# Side-chain swaps in a minibinder for a Coriobacteriia nucleotidyl transferase domain protein

The target is the polymerase nucleotidyl transferase domain-containing protein from Coriobacteriia.

Target sequence: MIPTLQDIGANRTVLPLGRYLATMEEVERVYVPEGDRDRRDIWDAFQRVSSIVRQAYGKLAAVWIGGSFVTSEARPQDIDVVFLVTADSYCTAVEEPQGQFVSQILLGANPVVQCLDELVDSFLMVVPPTQMGYEHNYMLARGYWDQFWSKTRFAEGDGRWLYPAAGYLEVIIDGYGA

Starting minibinder, 78 residues: SRRERERLQAQLQAVLDYMRAAGYSPELIERFAAASRGDPRAIERAVRAVLAEARRRGPDEAFVYVLENLIRQLRRAQ

Co-folded model of the target and the binder:
Amino acid sequence: MIPTLQDIGANRTVLPLGRYLATMEEVERVYVPEGDRDRRDIWDAFQRVSSIVRQAYGKLAAVWIGGSFVTSEARPQDIDVVFLVTADSYCTAVEEPQGQFVSQILLGANPVVQCLDELVDSFLMVVPPTQMGYEHNYMLARGYWDQFWSKTRFAEGDGRWLYPAAGYLEVIIDGYGA
Amino acid sequence: SRRERERLQAQLQAVLDYMRAAGYSPELIERFAAASRGDPRAIERAVRAVLAEARRRGPDEAFVYVLENLIRQLRRAQ
Repeated sequence: MIPTLQDIGANRTVLPLGRYLATMEEVERVYVPEGDRDRRDIWDAFQRVSSIVRQAYGKLAAVWIGGSFVTSEARPQDIDVVFLVTADSYCTAVEEPQGQFVSQILLGANPVVQCLDELVDSFLMVVPPTQMGYEHNYMLARGYWDQFWSKTRFAEGDGRWLYPAAGYLEVIIDGYGA
Repeated sequence: SRRERERLQAQLQAVLDYMRAAGYSPELIERFAAASRGDPRAIERAVRAVLAEARRRGPDEAFVYVLENLIRQLRRAQ
């Protein structure tokens, strides 16, 4: 459930510190108000990209949503997301050309196709099986994205940058089970 | 611009590479490669032909979406 937003000054509101479970419908209701065509266009692109990612891997475990889209920002340029995919889904998908193609894009390894949609700033996090314990690269990635979305940035009147605490969202899609 | 043309040629090469990896017919691949050296209208026709085949082959939504975006890009450049 998406909590009441916190006012951090300068007419900006953010999620309180934390990672909050939400449904896709809940996120749309809160962050895509009627008449906001820019946010509607971003949301529609995000739903299409999510569908493409889910098809490529067979399952999409969850999505983390951060950045200015989940704030009161009047004109966000895009939506910032991390797609979470289980290792089983990832390893199966990359045996086929479509899974390789999507993975190259989401991991930043495709030299030419940098994103599926310019309105969706998307990244991939591969979640290892629980039976094998934590893999070092996964631990670093999870910590990195948690800290990255746990703050927002704005300029002070004197030009200094401040990084007040902020929260972000998680939407469970297919979950983490096999 | 020169930068835009270089980006387009790289995009067309990425399409060719995917077509080869995904097993598109050699005839379609060769026609696309030839057309990709032509004018923008020849390129758009070739991209549309690949898009039609991608849709017929079954679910490849990522490639379809990339081709759709490329067509939009080519139309904006006209």

All structures and binding effects below were predicted by computation, and none was measured in an experiment.

## Binder helices 1 and 4

The first variant carried E6A, in helix 1 of the binder, and was predicted to bind about as well as the starting design. Neither the glutamate nor the alanine kept up a contact with the target, so removing the charge apparently cost the interface nothing. The starting design remained the running best.

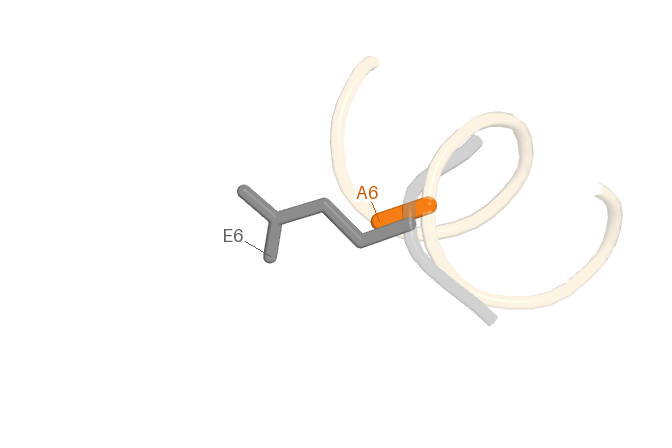
The E6A swap, with the old side chain in gray and the new one in orange; target residues, blue in the close-ups, are too distant to appear here. In every panel, a dashed line is a polar contact in that particular model; the text goes by what most predictions agree on, which may be fewer bonds.

Pairing E61P with N69Q, both in helix 4, left predicted binding essentially unchanged. Proline still lay against target Q55 but lacked the glutamate's backbone hydrogen bond to target Q98, consistent with proline having no amide hydrogen to donate. Binder N69 had bonded to the backbone of target L116, whereas glutamine only grazed target L116 and D117. Binder Y65 gained a hydrogen bond to target R48, perhaps offsetting the loss of binder E68's salt bridge to that arginine and binder P59's backbone bond to target Q55. Neither swap was kept.

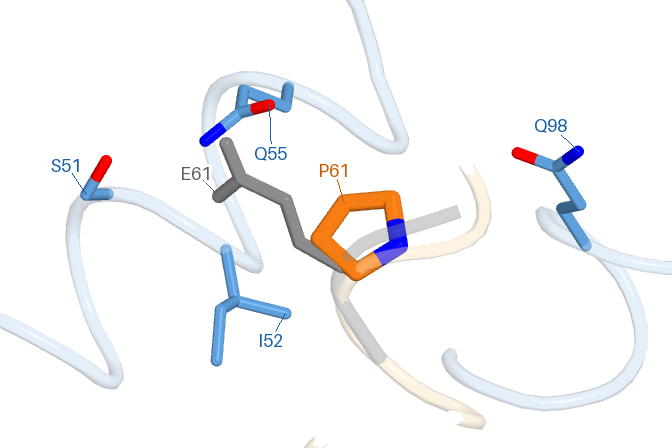
The E61P swap beside target S51, I52, Q55 and Q98.

Q11L, in helix 1, was predicted to boost binding. Both glutamine and leucine rested against target V112, and binder A14 now reached that valine too. Leucine offers a hydrocarbon surface where glutamine ends in a polar amide, which probably made it a more suitable neighbor for this nonpolar stretch of target loop. The variant became the running best.

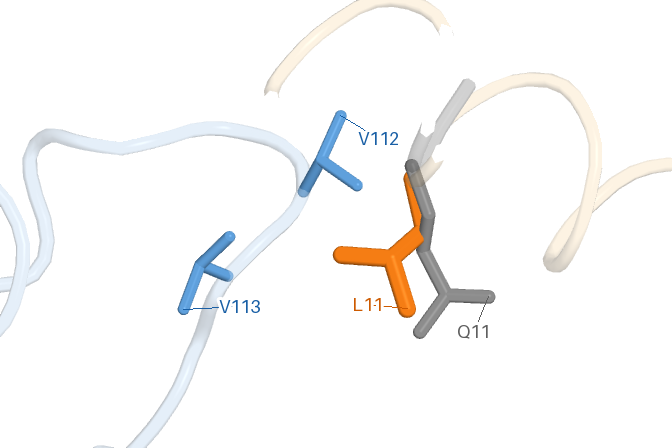
The Q11L swap with target V112 and V113.

The next variant combined D60L, in the loop before helix 4, with E68H, in the helix itself, and was predicted to bind far worse. Binder D60 had only brushed target Q98, while binder E68 had formed a salt bridge with target R48. The variant could not be placed reliably on the target, so its contacts were unknown. A mostly neutral histidine would be a poor substitute in a salt bridge, and leucine may not have suited the loop, but the two effects could not be separated. Both swaps were dropped.

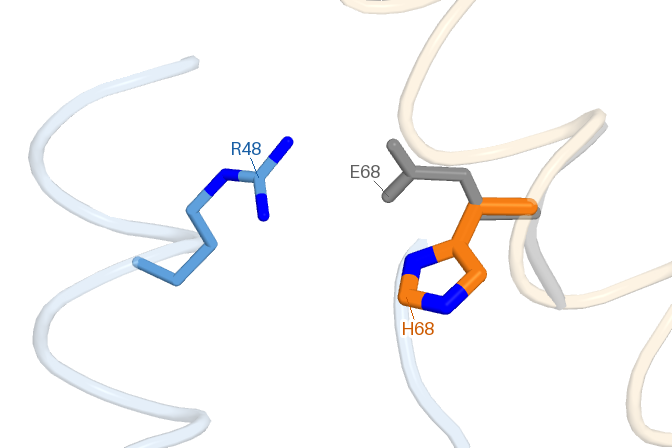
The E68H swap near target R48, with the variant overlaid on the earlier design's pose.

With F63V and N69Q together in helix 4, the binder outperformed the running best in silico by a wide margin. The bulky phenylalanine had made only glancing contact with target F101, whereas the compact valine settled against its ring. Glutamine, one methylene longer than asparagine, exchanged a hydrogen bond with the backbone of target L116 for one with target D117.

The contacts of helix 1 shifted as well. Binder A10, L11 and A14 left target V112, binder R3 took up contact with it, and binder R7 formed hydrogen bonds to the target backbone at V112 and C115. Neither swap could be credited alone, since the earlier N69Q variant had also carried another change. Both joined Q11L in the new running best.

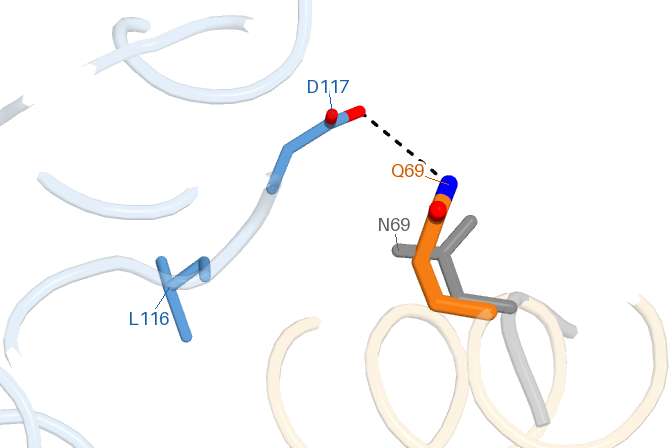
The N69Q swap with target L116 and D117.

## The helix 1 face and the binder's tyrosines

Y18I, farther along helix 1, was predicted to diminish binding sharply. The tyrosine had spread across target P97, Q98 and F101, and with isoleucine no dependable arrangement of the complex emerged. A flat aromatic ring can lie against both proline and phenylalanine, and a shorter, branched side chain probably could not cover the same surface. Y18 was retained.

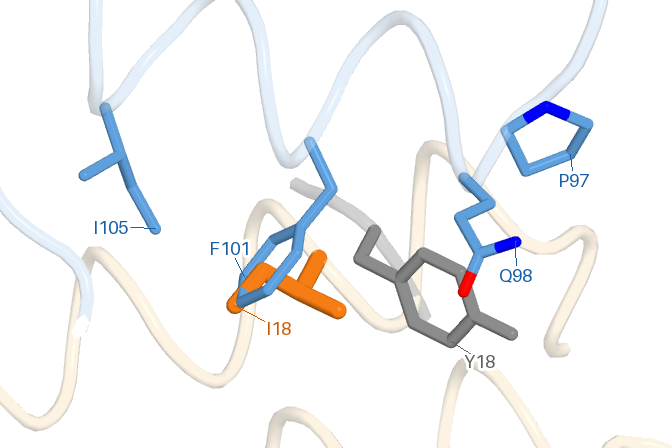
The Y18I swap, superimposed on the earlier design's pose, with target P97, Q98, F101 and I105.

A10M, also in helix 1, performed on a par with the running best in silico. Alanine had touched target V113, and the longer methionine reached target I105 as well. Binder R7 gained contact with target V113 and binder A14 with target I105, but binder L11 lost its hold on target V113. The extra bulk seemed to redistribute the packing without improving it, and the swap was not kept.

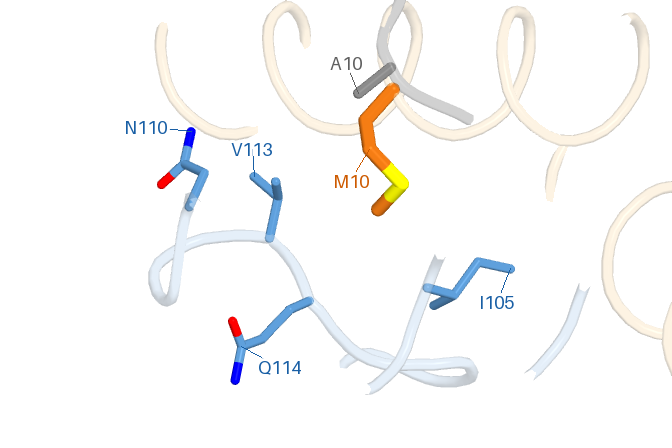
The A10M swap among target I105, N110, V113 and Q114.

A variant carrying Y18S in helix 1 and Y65S in helix 4 heavily underperformed in silico. Binder Y18 had covered target P97, Q98 and F101, while binder Y65 had nestled among target R48, V49, I52, L116 and D117, hydrogen bonding to the aspartate. With the serines, no trustworthy complex was predicted. Serine keeps a hydroxyl but has neither the reach nor the surface of tyrosine, a likely reason for the loss, although each swap's share was unknown. Both tyrosines stayed.

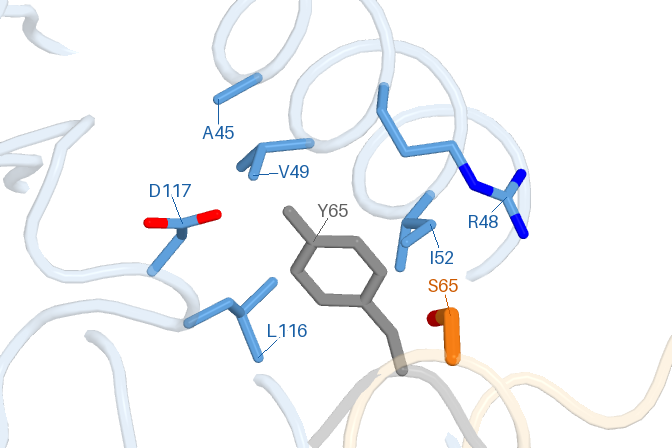
The Y65S swap, laid over the earlier design's pose, with target A45, R48, V49, I52, L116 and D117.

## The binder loop and the beginnings of helices 1 and 4

The loop swap D60S made no appreciable difference to predicted binding. Aspartate had leaned on target Q98, and serine hydrogen bonded to it instead. Meanwhile, the backbone bonds from binder P59 and E61 to target Q55 disappeared, as did the bond from binder R7 to the backbone of target V112. A small polar residue appeared acceptable here even without a charge, but the running best kept D60.

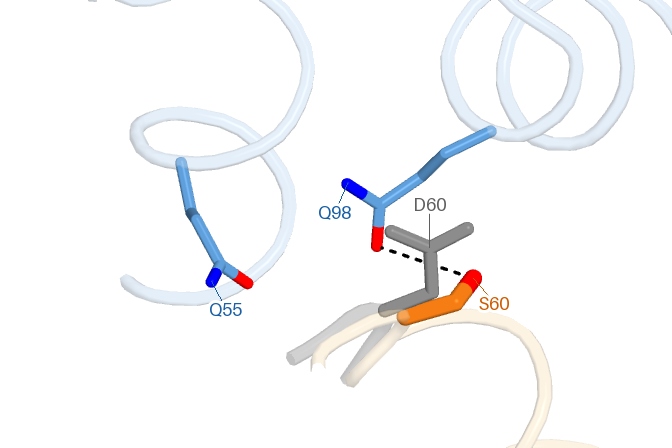
The D60S swap with target Q55 and Q98.

R3I, near the start of helix 1, was predicted to bind about as well as the running best. Isoleucine sat against target V112 just as arginine had, suggesting that this contact needed some hydrocarbon surface more than a positive charge. Binder R7 moved its hydrogen bond from the backbone of target V112 to that of V113, and binder E6 and R7 replaced binder A10 and L11 against target V113. The swap was not carried forward.

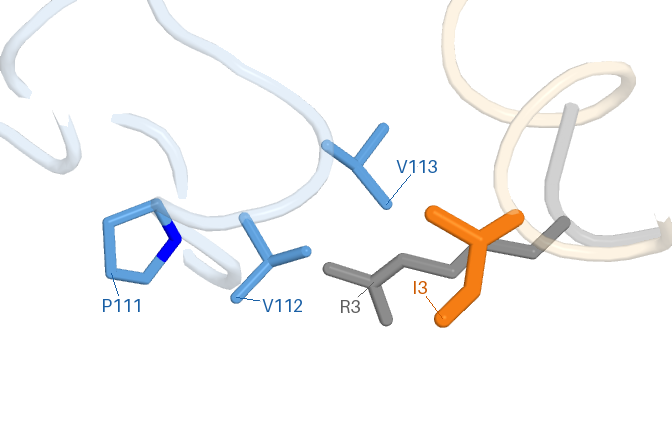
The R3I swap beside target P111, V112 and V113.

In helix 4, V63M was predicted to bind far worse. Methionine still met target F101, as valine had, so the local contact did not explain the drop. Elsewhere, binder R7 lost its bond to the backbone of target V112, binder E61 lost its backbone bond to target Q55, and binder A62 no longer pressed against target Q98. The longer side chain may have nudged the binder out of position. V63 was retained.

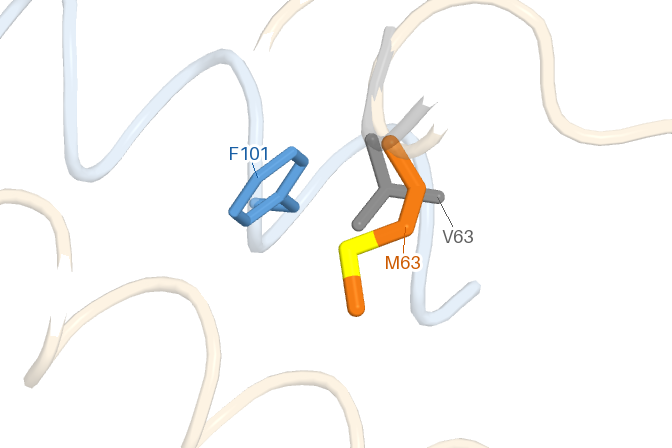
The V63M swap with target F101.

Combining E6Q in helix 1 with E61R in helix 4 had little effect on predicted binding. Binder E6 had skimmed target N110 and V112, and glutamine made fuller contact with the valine, which binder R3 gave up. Arginine at binder position 61 preserved the contact with target Q55 and the backbone bond to target Q98. It lost the backbone bond to target Q55 but reached target S51 and I52, hydrogen bonding to the serine. These new contacts brought no net predicted benefit, and neither swap was kept.

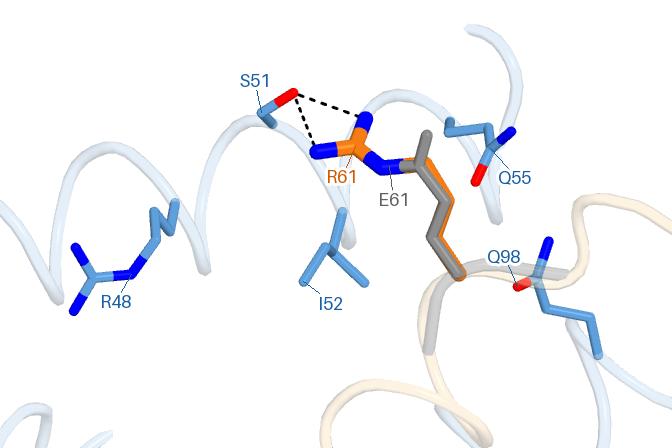
The E61R swap among target R48, S51, I52, Q55 and Q98.

## Around target Q55, Q98 and F101

V63E, in helix 4, greatly underperformed the running best in silico. Valine had rested on target F101, while the glutamate variant had no well-defined position on the target. Burying a carboxylate against a phenyl ring would strip away its water without supplying a charged partner. Taken with the phenylalanine and methionine versions, this suggested that the site preferred a side chain both compact and nonpolar. The valine stayed.

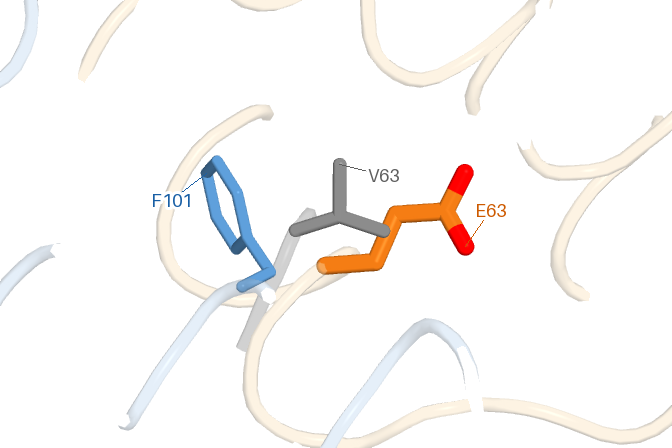
The V63E swap near target F101, with the variant placed on the earlier design's pose.

P59A, in the loop before helix 4, left predicted binding about level. The proline's backbone had hydrogen bonded to target Q55, whereas alanine made no lasting contact. Binder E61 also lost its backbone bond to target Q55, binder Y18 its contact with target Q98, and binder L11 its contact with target V113. As with D60S, the backbone bonds to target Q55 looked dispensable. The running best was unchanged.

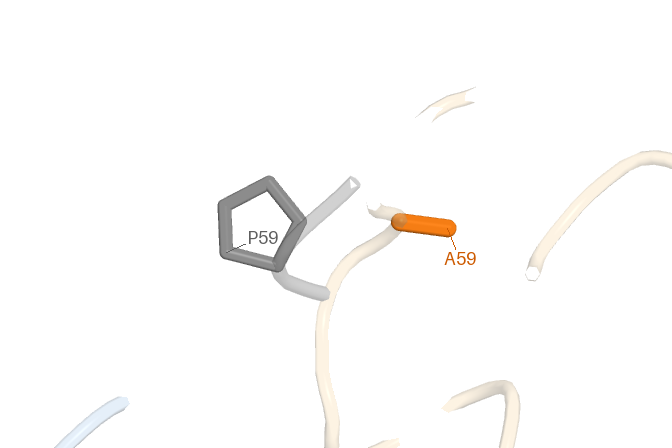
The P59A swap, with the old binder overlaid on the new pose and no target residue near enough to draw.

At the neighboring loop position, D60I was predicted to diminish binding severely. Aspartate had lain against target Q98, but the isoleucine complex was too uncertain for contacts to be read. Since serine had been tolerated, loss of charge alone was an unlikely cause. A bulky hydrophobic residue may have suited neither the loop's shape nor its polar neighbor on the target. That reading also fitted the D60L variant, without clearing E68H of a part in that result. The swap was discarded.

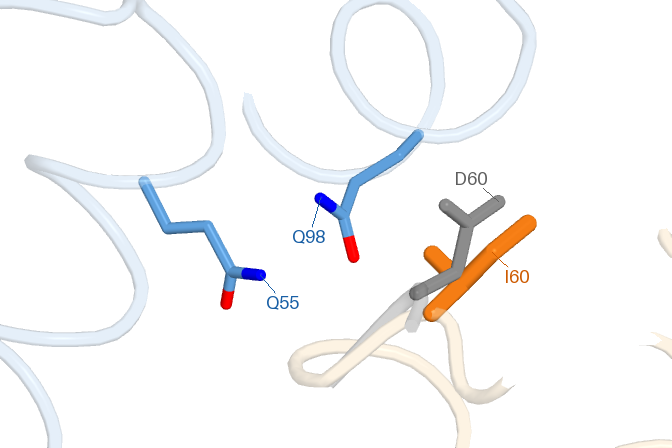
The D60I swap, superimposed on the earlier design's pose, with target Q55 and Q98.

V66F, in helix 4, was predicted to bind much worse. Valine had touched target F101, and phenylalanine reached target V113 as well. In helix 1, binder A10 and L11 returned to target V112 in place of binder R3, and binder R7 lost both its bond to the backbone of target C115 and its packing against target E118. The large ring probably disturbed the way helix 1 met the target loop. V66 was retained.

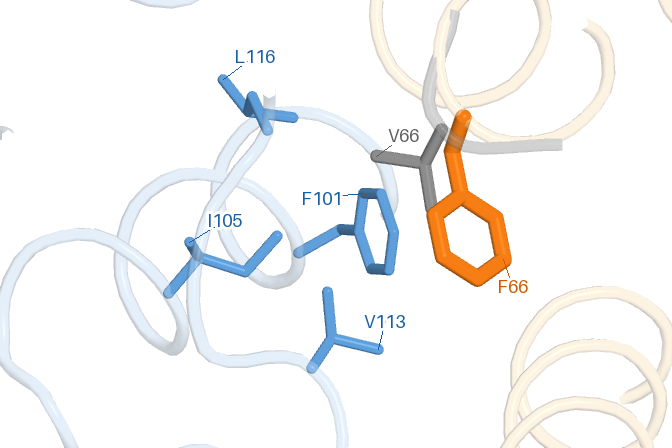
The V66F swap with target F101, I105, V113 and L116.

Joining the loop swap D60G to V66F gave a variant that fell far short of the running best in predicted binding. Glycine traded the aspartate's contact with target Q98 for a backbone hydrogen bond to target Q55. Binder F66 again met target F101 and V113, and binder R3 and R7 lost the same contacts as before. V66F alone had been enough for a large drop, so this showed only that glycine did not rescue it. Neither swap was kept.

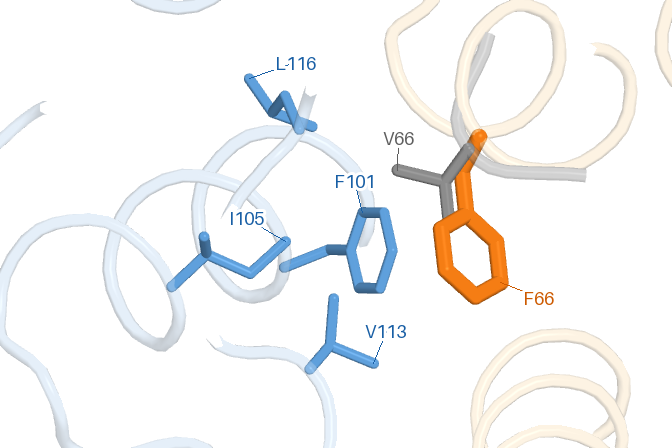
The V66F swap in the variant also carrying D60G, with target F101, I105, V113 and L116.

## The whole interface

The best design overall carried Q11L, F63V and N69Q. It was predicted to bind far better than the starting design, and its interface was modelled with confidence.

Final sequence: SRRERERLQALLQAVLDYMRAAGYSPELIERFAAASRGDPRAIERAVRAVLAEARRRGPDEAVVYVLEQLIRQLRRAQ

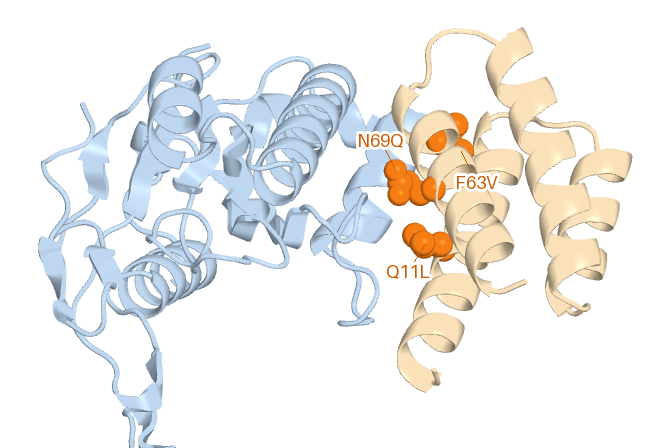
The final complex, with the target in pale blue, the binder in pale orange and the side chains that differ from the start as orange spheres.

The predictions favored a closely fitted nonpolar surface around target F101, supplied by binder A14, V15, Y18, A62, V63 and V66. Within it, they preferred tyrosine at position 18 and compact valines at 63 and 66. Nearby, leucine at binder position 11 suited target I105 and V113. Binder Y65 spanned the patch from target R48 to D117, although it was never changed alone.

Polar contacts bordered this surface in the favored design. Binder R7 bonded to the target backbone at V112 and C115 and formed a salt bridge with target E118, while binder D17 bonded to target Q104 and binder Q69 to target D117. Their individual contributions were not isolated. Binder position 60 did best with a small polar residue, aspartate or serine, and positions 3, 6, 10, 59 and 61 tolerated the swaps tried.

The predictions argued against removing the ring at binder position 18, adding length or negative charge at 63, placing a large aromatic at 66, or putting a bulky hydrophobic residue at 60. Larger side chains that reached more of the target were often neutral or harmful in silico, and around target F101 the favored ones were those that appeared to fit without displacing their neighbors.